# Substitutions in a nanobody against protein-L-isoaspartate O-methyltransferase

The target was protein-L-isoaspartate O-methyltransferase from Epsilonproteobacteria.

Target sequence: MSKILADKIADYVELGPREYKAFCEIDRKYFVPAGFERKAYDITPLPLADDSTISSPLTIAKMTSYLELDDVDSVLEIGCGSGYQAAILSKIVRRVFTIDRICRLVEVAKERFKKLGLYNINVKCDDGRFGWRAYAPFDRILLSAYIEDMEKELLSQVKDDGFILAPVKVGNEQVITRFYKDGRKEMLEACEFVPVKKGVVK

Starting nanobody, numbered sequentially: QVQLQESGGGLVQPGGSLRLSCIASGRRLRFYAMGWFRQVPGKERTFVSGIEVVVRKTYYVNSVKGRFTISRDRAKNTVYLQMNSLKPEDTAVYYCAAKRGLFDPYYWGQGTQVTVSS

The predicted pose of the binder on its target:
């Protein structure tokens, strides 16, 4: 089933060999809520707890491709959600760090990572706007939610030759954008994500 | 530091075919878009064909639709332009182009001459 999903994704998104293999190896069924198992292999977003969503497999593949992971060691994700994006990344890079503000989601994701033997993923419940200083700097930082303005604290935690990939709201639209430490931006494509929210939900 | 190198140009009779190749080398080769422009002496470069790399969407100027096909080999960092049913008006220097983001400037190759004459 994961190979069938990976082949569907490859029709729409250019994947490198390691990216394609990651989608074959990580079974999306283990990341969907109870009652949505039949839709796990559709190319659509699915609901998640606390008014969150699991991004469509196409969105996850696009974000993975835009991260340019060919020579990357570490990635920080803000917005762990179900854990699916982090699990895909774990098959491509040596170390994955992921944060979600909703602690219930973090606890579920931890259990999923353990069950699937994904030992190179570190996850915590925290306000993701402050990054994860103990393990900074990161080769890449990925926001799985949109922002209006890029946080200086997050930029301070990316390596000099790295970047942050985030949806940024521009008027009524969102655009997936790479943000560099020197202030350069590379705008890529229109998207629809949920907003980054402040605080922690226990 | 990105370098683009074209190959495959040449002289061909009307109705003939050529396949242009463009190899990218350097760092950060996951471009937003790659494509082909062409230039006739004394005129500006004009768009021929392009591909939005990640989303795999292709574009063609009307005068080449159905005759030209753009494709990409990610493993080789190469983009191709298969040119069939060539006409004398296709005679030009063909330039490979690539850009990193939607609003970023193009990187350019050196160009390869295509000449279609009887």
């Amino acid at each position: 089933m994961s190979k069938i999903l990976a082949d569907k994704i490859a029709d729409y998104v250019e994947l490198g060999p390691r990216e394609y293999k990651a989608f074959c190896e990580i079974d999306r069924k283990y990341f969907v809520p109870a009652g949505f198992e039949r839709k796990a292999y559709d190319i659509t977003p699915l609901p998640l707890a606390d008014d969150s969503t699991i991004s469509s497999p196409l969105t996850i593949a696009k974000m993975t491709s835009y991260l340019e992971l060919d020579d990357v060691d570490s990635v920080l994700e803000i917005g762990c959600g179900s854990g699916y994006q982090a699990a895909i990344l774990s098959k491509i890079v040596r170390r994955v760090f992921t944060i979600d503000r909703i602690c219930r989601l973090v606890e579920v994701a931890k259990e999923r990572f353990k069950k699937l033997g994904l030992y190179n993923i570190n996850v915590k419940c925290d306000d993701g706007r402050f990054g994860w200083r103990a393990y900074a700097p990161f080769d890449r930082i990925l926001l799985s939610a949109y922002i209006e303005d890029m946080e200086k604290e997050l930029l301070s935690q990316v390596k000099d030759d790295g970047f942050i990939l985030a949806p940024v709201k521009v008027g009524n639209e969102q655009v997936i954008t790479r943000f560099y430490k020197d202030g350069r931006k590379e705008m890529l494509e229109a998207c629809e994500f949920v907003p980054v929210k402040k605080g922690v939900v226990k | 530091q990105v370098q683009l190198q074209e190959s495959g140009g040449g002289l061909v009779q009307p109705g003939g075919s050529l396949r242009l190749s463009c190899i990218a080398s350097g760092r950060r080769l996951r471009f937003y878009a790659m494509g082909w422009f062409r230039q006739v002496p004394g005129k500006e470069r004009t768009f021929v064909s392009g591909i939005e790399v990640v989303v795999r969407k292709t574009y063609y100027v009307n005068s080449v639709k159905g005759r030209f096909t753009i494709s990409r080999d990610r493993a080789k960092n190469t983009v191709y332009l298969q040119m069939n049913s060539l006409k004398p008006e296709d005679t030009a220097v063909y330039y490979c182009a690539a850009k990193r983001g939607l609003f970023d400037p193009y990187y350019w190759g050196q160009g390869t001459q295509v000449t279609v004459s009887s």

All structures and binding outcomes were computational predictions, and none was measured.

## p.Val54Trp

Predicted affinity decreased sharply with p.Val54Trp. In CDR2, Val54 had rested against target Lys62, Ser65 and Tyr66 and shared a backbone hydrogen bond with target Glu14. The mutant could not be placed reliably, perhaps because the indole was too bulky.

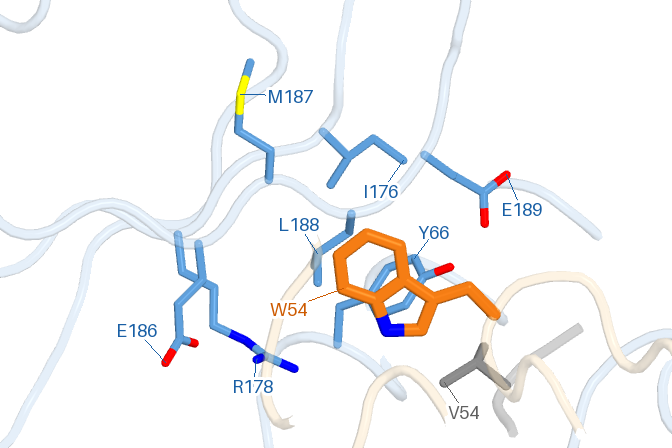
p.Val54Trp overlaid on the parent pose, with the old side chain gray, the new one orange and target residues, including Tyr66 and Leu188, blue. These views use one predicted model apiece and draw its polar contacts as dashes; the text counts only contacts that most of the models share.

## p.Phe103Gly/p.Asp104Phe

The predicted effect of p.Phe103Gly/p.Asp104Phe was strongly negative. In CDR3, Phe103 had leaned on target Met187, while Asp104 lay near target Glu186. No credible complex emerged, so losing one ring could not be distinguished from adding the other.

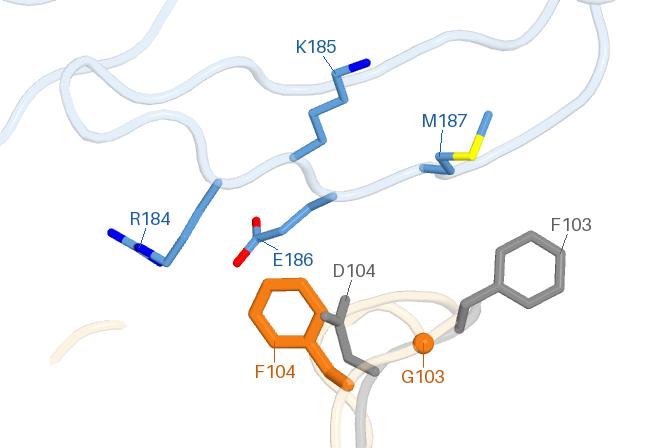
p.Phe103Gly/p.Asp104Phe overlaid on the parent pose beside target Glu186 and Met187.

## p.Gly101Leu

The CDR3 substitution p.Gly101Leu greatly decreased predicted affinity. Gly101 had only grazed target Met187 and Leu188, and leucine left the binding orientation uncertain. The loop may have needed glycine's small size or backbone freedom.

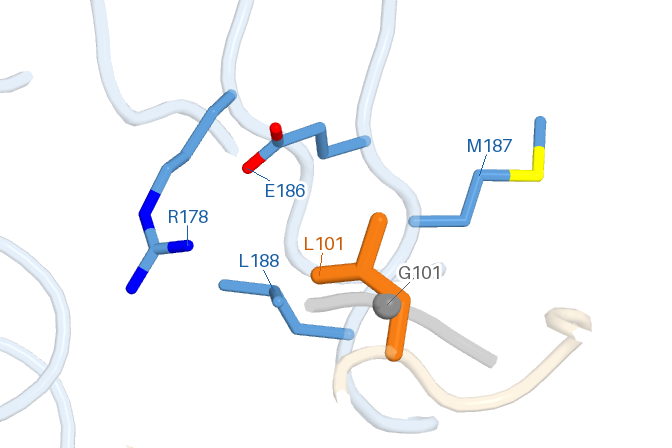
p.Gly101Leu near target Met187 and Leu188.

## p.Arg30Phe

For p.Arg30Phe, the predicted effect was negative. This CDR1 arginine had formed salt bridges with target Glu19 and Asp70. Phenylalanine kept contact with target Glu68 and reached target Phe163, but packing apparently did not compensate for the lost charge pairs.

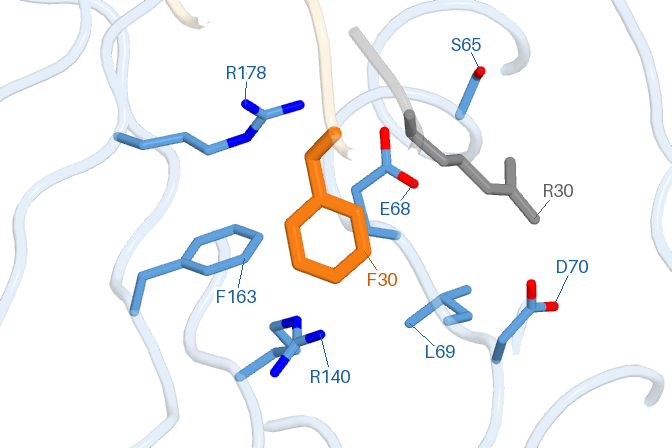
p.Arg30Phe among target Glu68, Asp70 and Phe163.

## p.Arg56Trp/p.Asp104Glu

A large decrease in predicted affinity followed p.Arg56Trp/p.Asp104Glu. Arg56 in CDR2 had lain along target Tyr12, Val13 and Glu14, while glutamate retained the negative charge of binder Asp104, a neighbour of target Glu186. Without a dependable structure, neither substitution could be singled out.

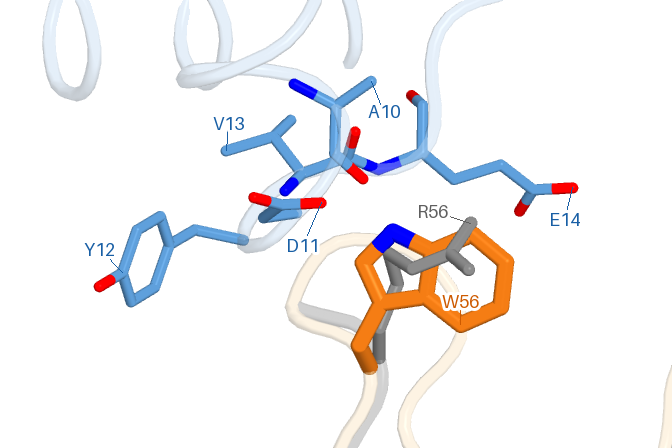
p.Arg56Trp beside target Tyr12, Val13 and Glu14.

## p.Asp104His

With p.Asp104His, predicted affinity decreased. Histidine removed the like-charge pairing with target Glu186, packed against that residue and hydrogen-bonded to the backbone of target Lys185. These seemingly favorable contacts did not explain the result.

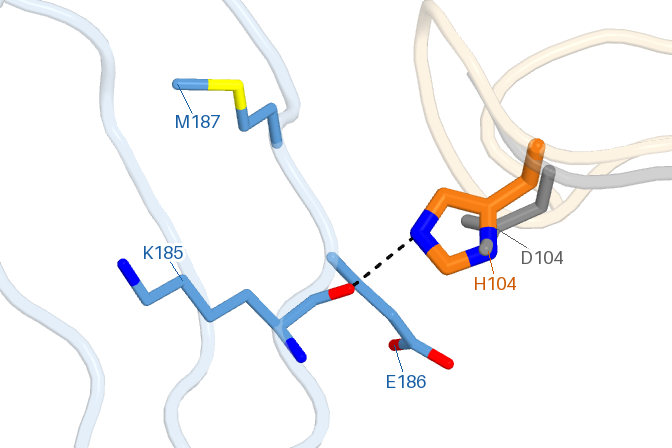
p.Asp104His near target Lys185 and Glu186.

## p.Asp104Asn

Predicted affinity increased with p.Asp104Asn, and this mutant became the parent sequence. The neutral amide lay against target Glu186 and hydrogen-bonded to the target Lys185 backbone. Binder Arg100 gained a salt bridge with target Glu68 and took over a hydrogen bond to target Tyr180 from binder Arg28. Relief of repulsion probably helped, but histidine had offered that too, so asparagine's smaller size may also have mattered.

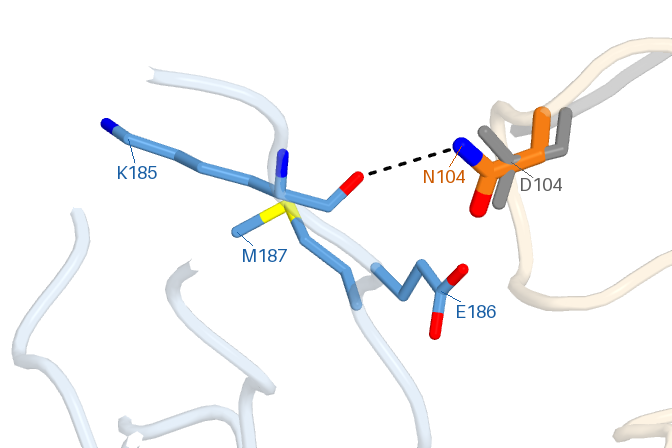
p.Asp104Asn near target Lys185 and Glu186.

## p.Val54Leu/p.Leu102Arg

The pair p.Val54Leu/p.Leu102Arg had a positive predicted effect and was carried forward. Leu54 kept valine's contacts and extended its packing to target Val13 and Glu14. In CDR3, Arg102 preserved the backbone bond with target Met187 while adding a salt bridge to target Glu173 and a hydrogen bond to the target Leu188 backbone. Binder Arg30 also switched a salt bridge from target Glu19 to Glu14. Fuller packing, charge pairing or both could have accounted for the gain.

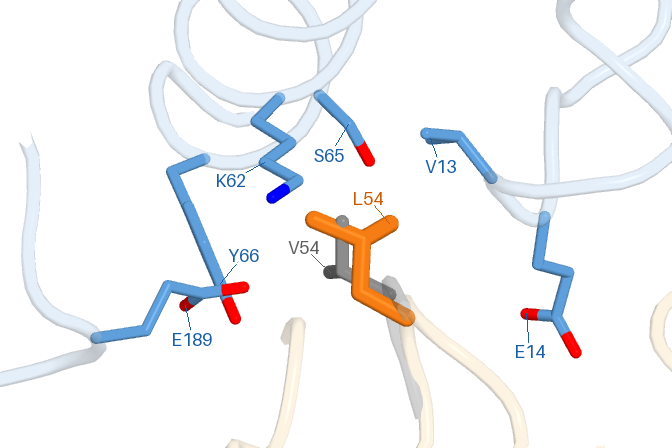
p.Val54Leu among target Val13, Glu14, Lys62 and Tyr66.

## p.Arg30Phe/p.Asn104Asp

Combining p.Arg30Phe/p.Asn104Asp decreased predicted affinity. Phenylalanine could not maintain arginine's salt bridge with target Glu14 or its hydrogen bond to target Ser65. Aspartate again placed a negative charge beside target Glu186. Both residues had also been disfavored in single comparisons.

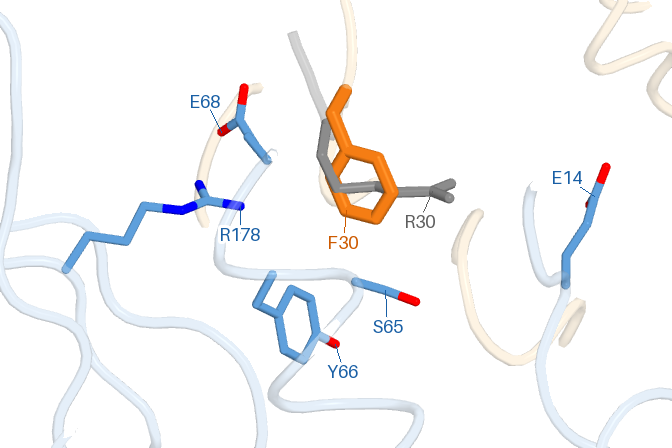
p.Arg30Phe near target Glu14, Ser65 and Glu68.

## p.Leu54Lys/p.Arg100Trp

The mutant p.Leu54Lys/p.Arg100Trp showed a steep decrease in predicted affinity, and its placement was unresolved. Lysine introduced a positive charge where leucine had touched target Lys62, and tryptophan removed the charge that had paired with target Glu68 and Glu186. Either could have been responsible.

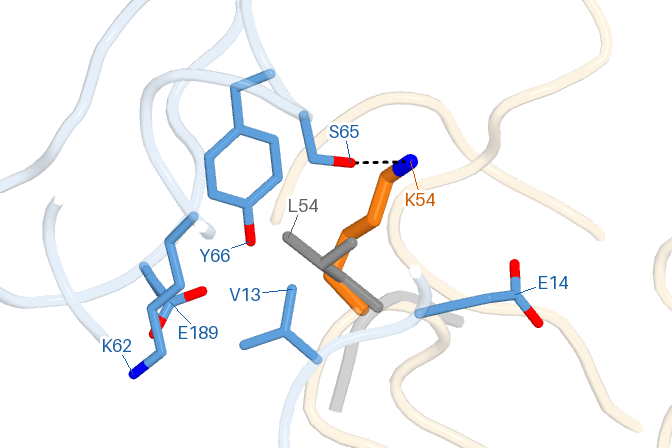
p.Leu54Lys among target Val13, Lys62 and Tyr66.

## p.Tyr32Leu/p.Glu52Ile

The predicted effect of p.Tyr32Leu/p.Glu52Ile was positive, and both substitutions entered the parent sequence. In CDR1, Leu32 kept tyrosine's contact with target Leu188 but gave up target Glu189. That residue now met Ile52 in CDR2, where glutamate had made no lasting contact. Removing an acid near target Glu189 plausibly helped, although neither substitution was tested alone.

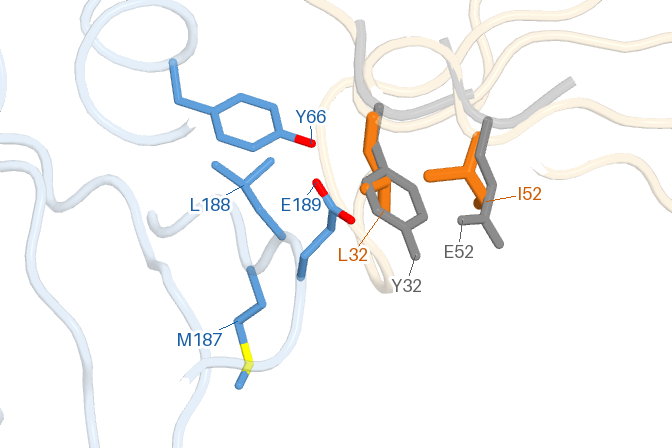
p.Tyr32Leu/p.Glu52Ile beside target Leu188 and Glu189.

## p.Val55Thr/p.Asn104Asp

Predicted affinity decreased greatly with p.Val55Thr/p.Asn104Asp. Val55 in CDR2 had sat against target Glu189, which the more polar threonine only brushed. Aspartate lost the hydrogen bond to target Lys185 and again faced target Glu186. The reversion probably contributed, but threonine's share was unknown.

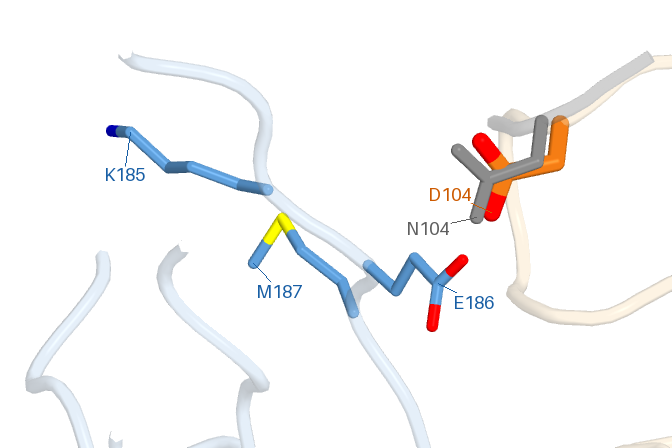
p.Asn104Asp near target Lys185 and Glu186.

## p.Arg28Lys/p.Leu54Val

Together, p.Arg28Lys/p.Leu54Val had a negative predicted effect. Lys28 in CDR1 lost arginine's hydrogen bond to the target Asp161 backbone and scarcely reached target Glu68. The shorter Val54 no longer packed against target Val13 and Glu14. Although chemically conservative, both substitutions gave up contacts.

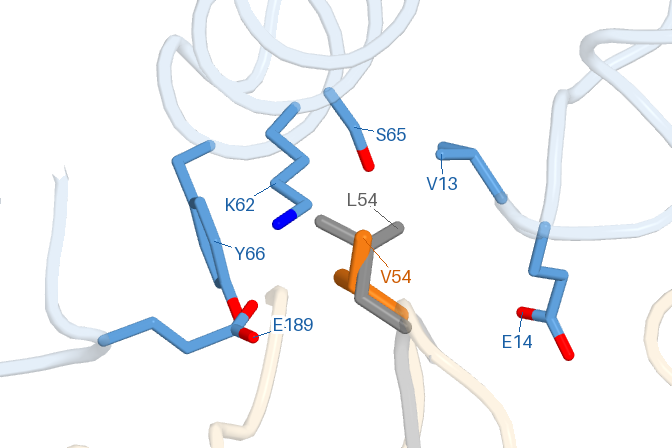
p.Leu54Val among target Val13, Glu14 and Tyr66.

## p.Ile52Asn/p.Gly101Tyr

A strongly negative predicted effect accompanied p.Ile52Asn/p.Gly101Tyr. Asn52 lost isoleucine's contact with target Glu189, while Tyr101 settled against target Glu186. The result fitted a need for glycine at binder position 101, as leucine had suggested, but did not isolate it.

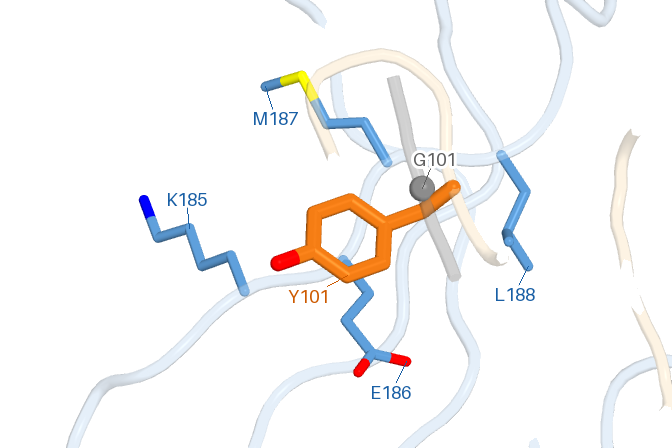
p.Gly101Tyr beside target Glu186, Met187 and Leu188.

## p.Arg30Lys/p.Arg102Tyr

With p.Arg30Lys/p.Arg102Tyr, predicted affinity decreased. Despite keeping a positive charge, Lys30 lost the salt bridge and hydrogen bond to target Glu14, perhaps lacking the reach and extra donors of arginine. Tyr102 retained the backbone bond to target Met187 but lost the salt bridge to target Glu173. Either loss could have mattered.

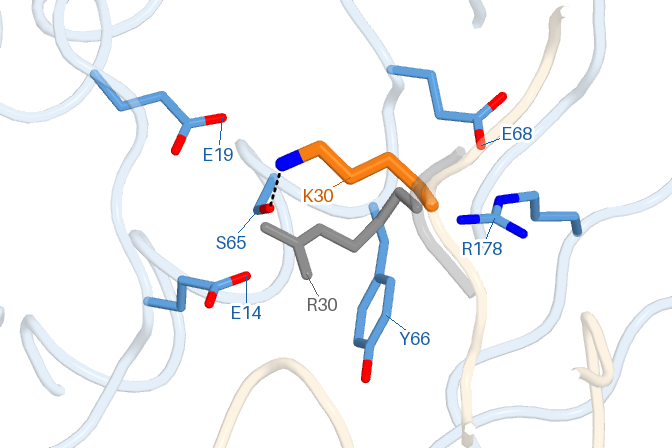
p.Arg30Lys near target Glu14, Ser65 and Glu68.

## The resulting design

The best design carried p.Tyr32Leu/p.Glu52Ile/p.Val54Leu/p.Leu102Arg/p.Asp104Asn. Its predicted affinity was far above that of the starting nanobody, and its interface was modelled with confidence.

Final sequence: QVQLQESGGGLVQPGGSLRLSCIASGRRLRFLAMGWFRQVPGKERTFVSGIIVLVRKTYYVNSVKGRFTISRDRAKNTVYLQMNSLKPEDTAVYYCAAKRGRFNPYYWGQGTQVTVSS

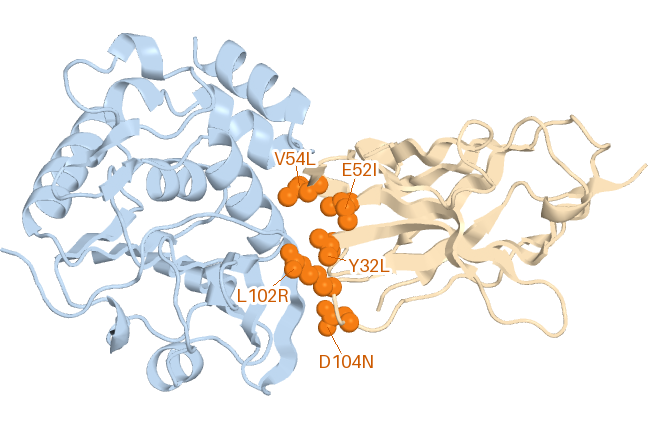
The final complex, with the target pale blue, the binder pale orange and the substituted side chains as orange spheres.

The predictions favored binder arginines facing the target's acids: Arg30 with target Glu14, Arg100 with target Glu68 and Glu186, and Arg102 with target Glu173. They also favored medium-sized aliphatic side chains, with Leu54 against target Val13 and Tyr66, and Leu32, Ile52 and Val55 along target Leu188 and Glu189. Most of these preferences rested on paired substitutions.

Single substitutions supported a small, neutral amide at binder position 104 over aspartate or histidine. They also argued against tryptophan at position 54, phenylalanine at 30 and leucine in place of Gly101.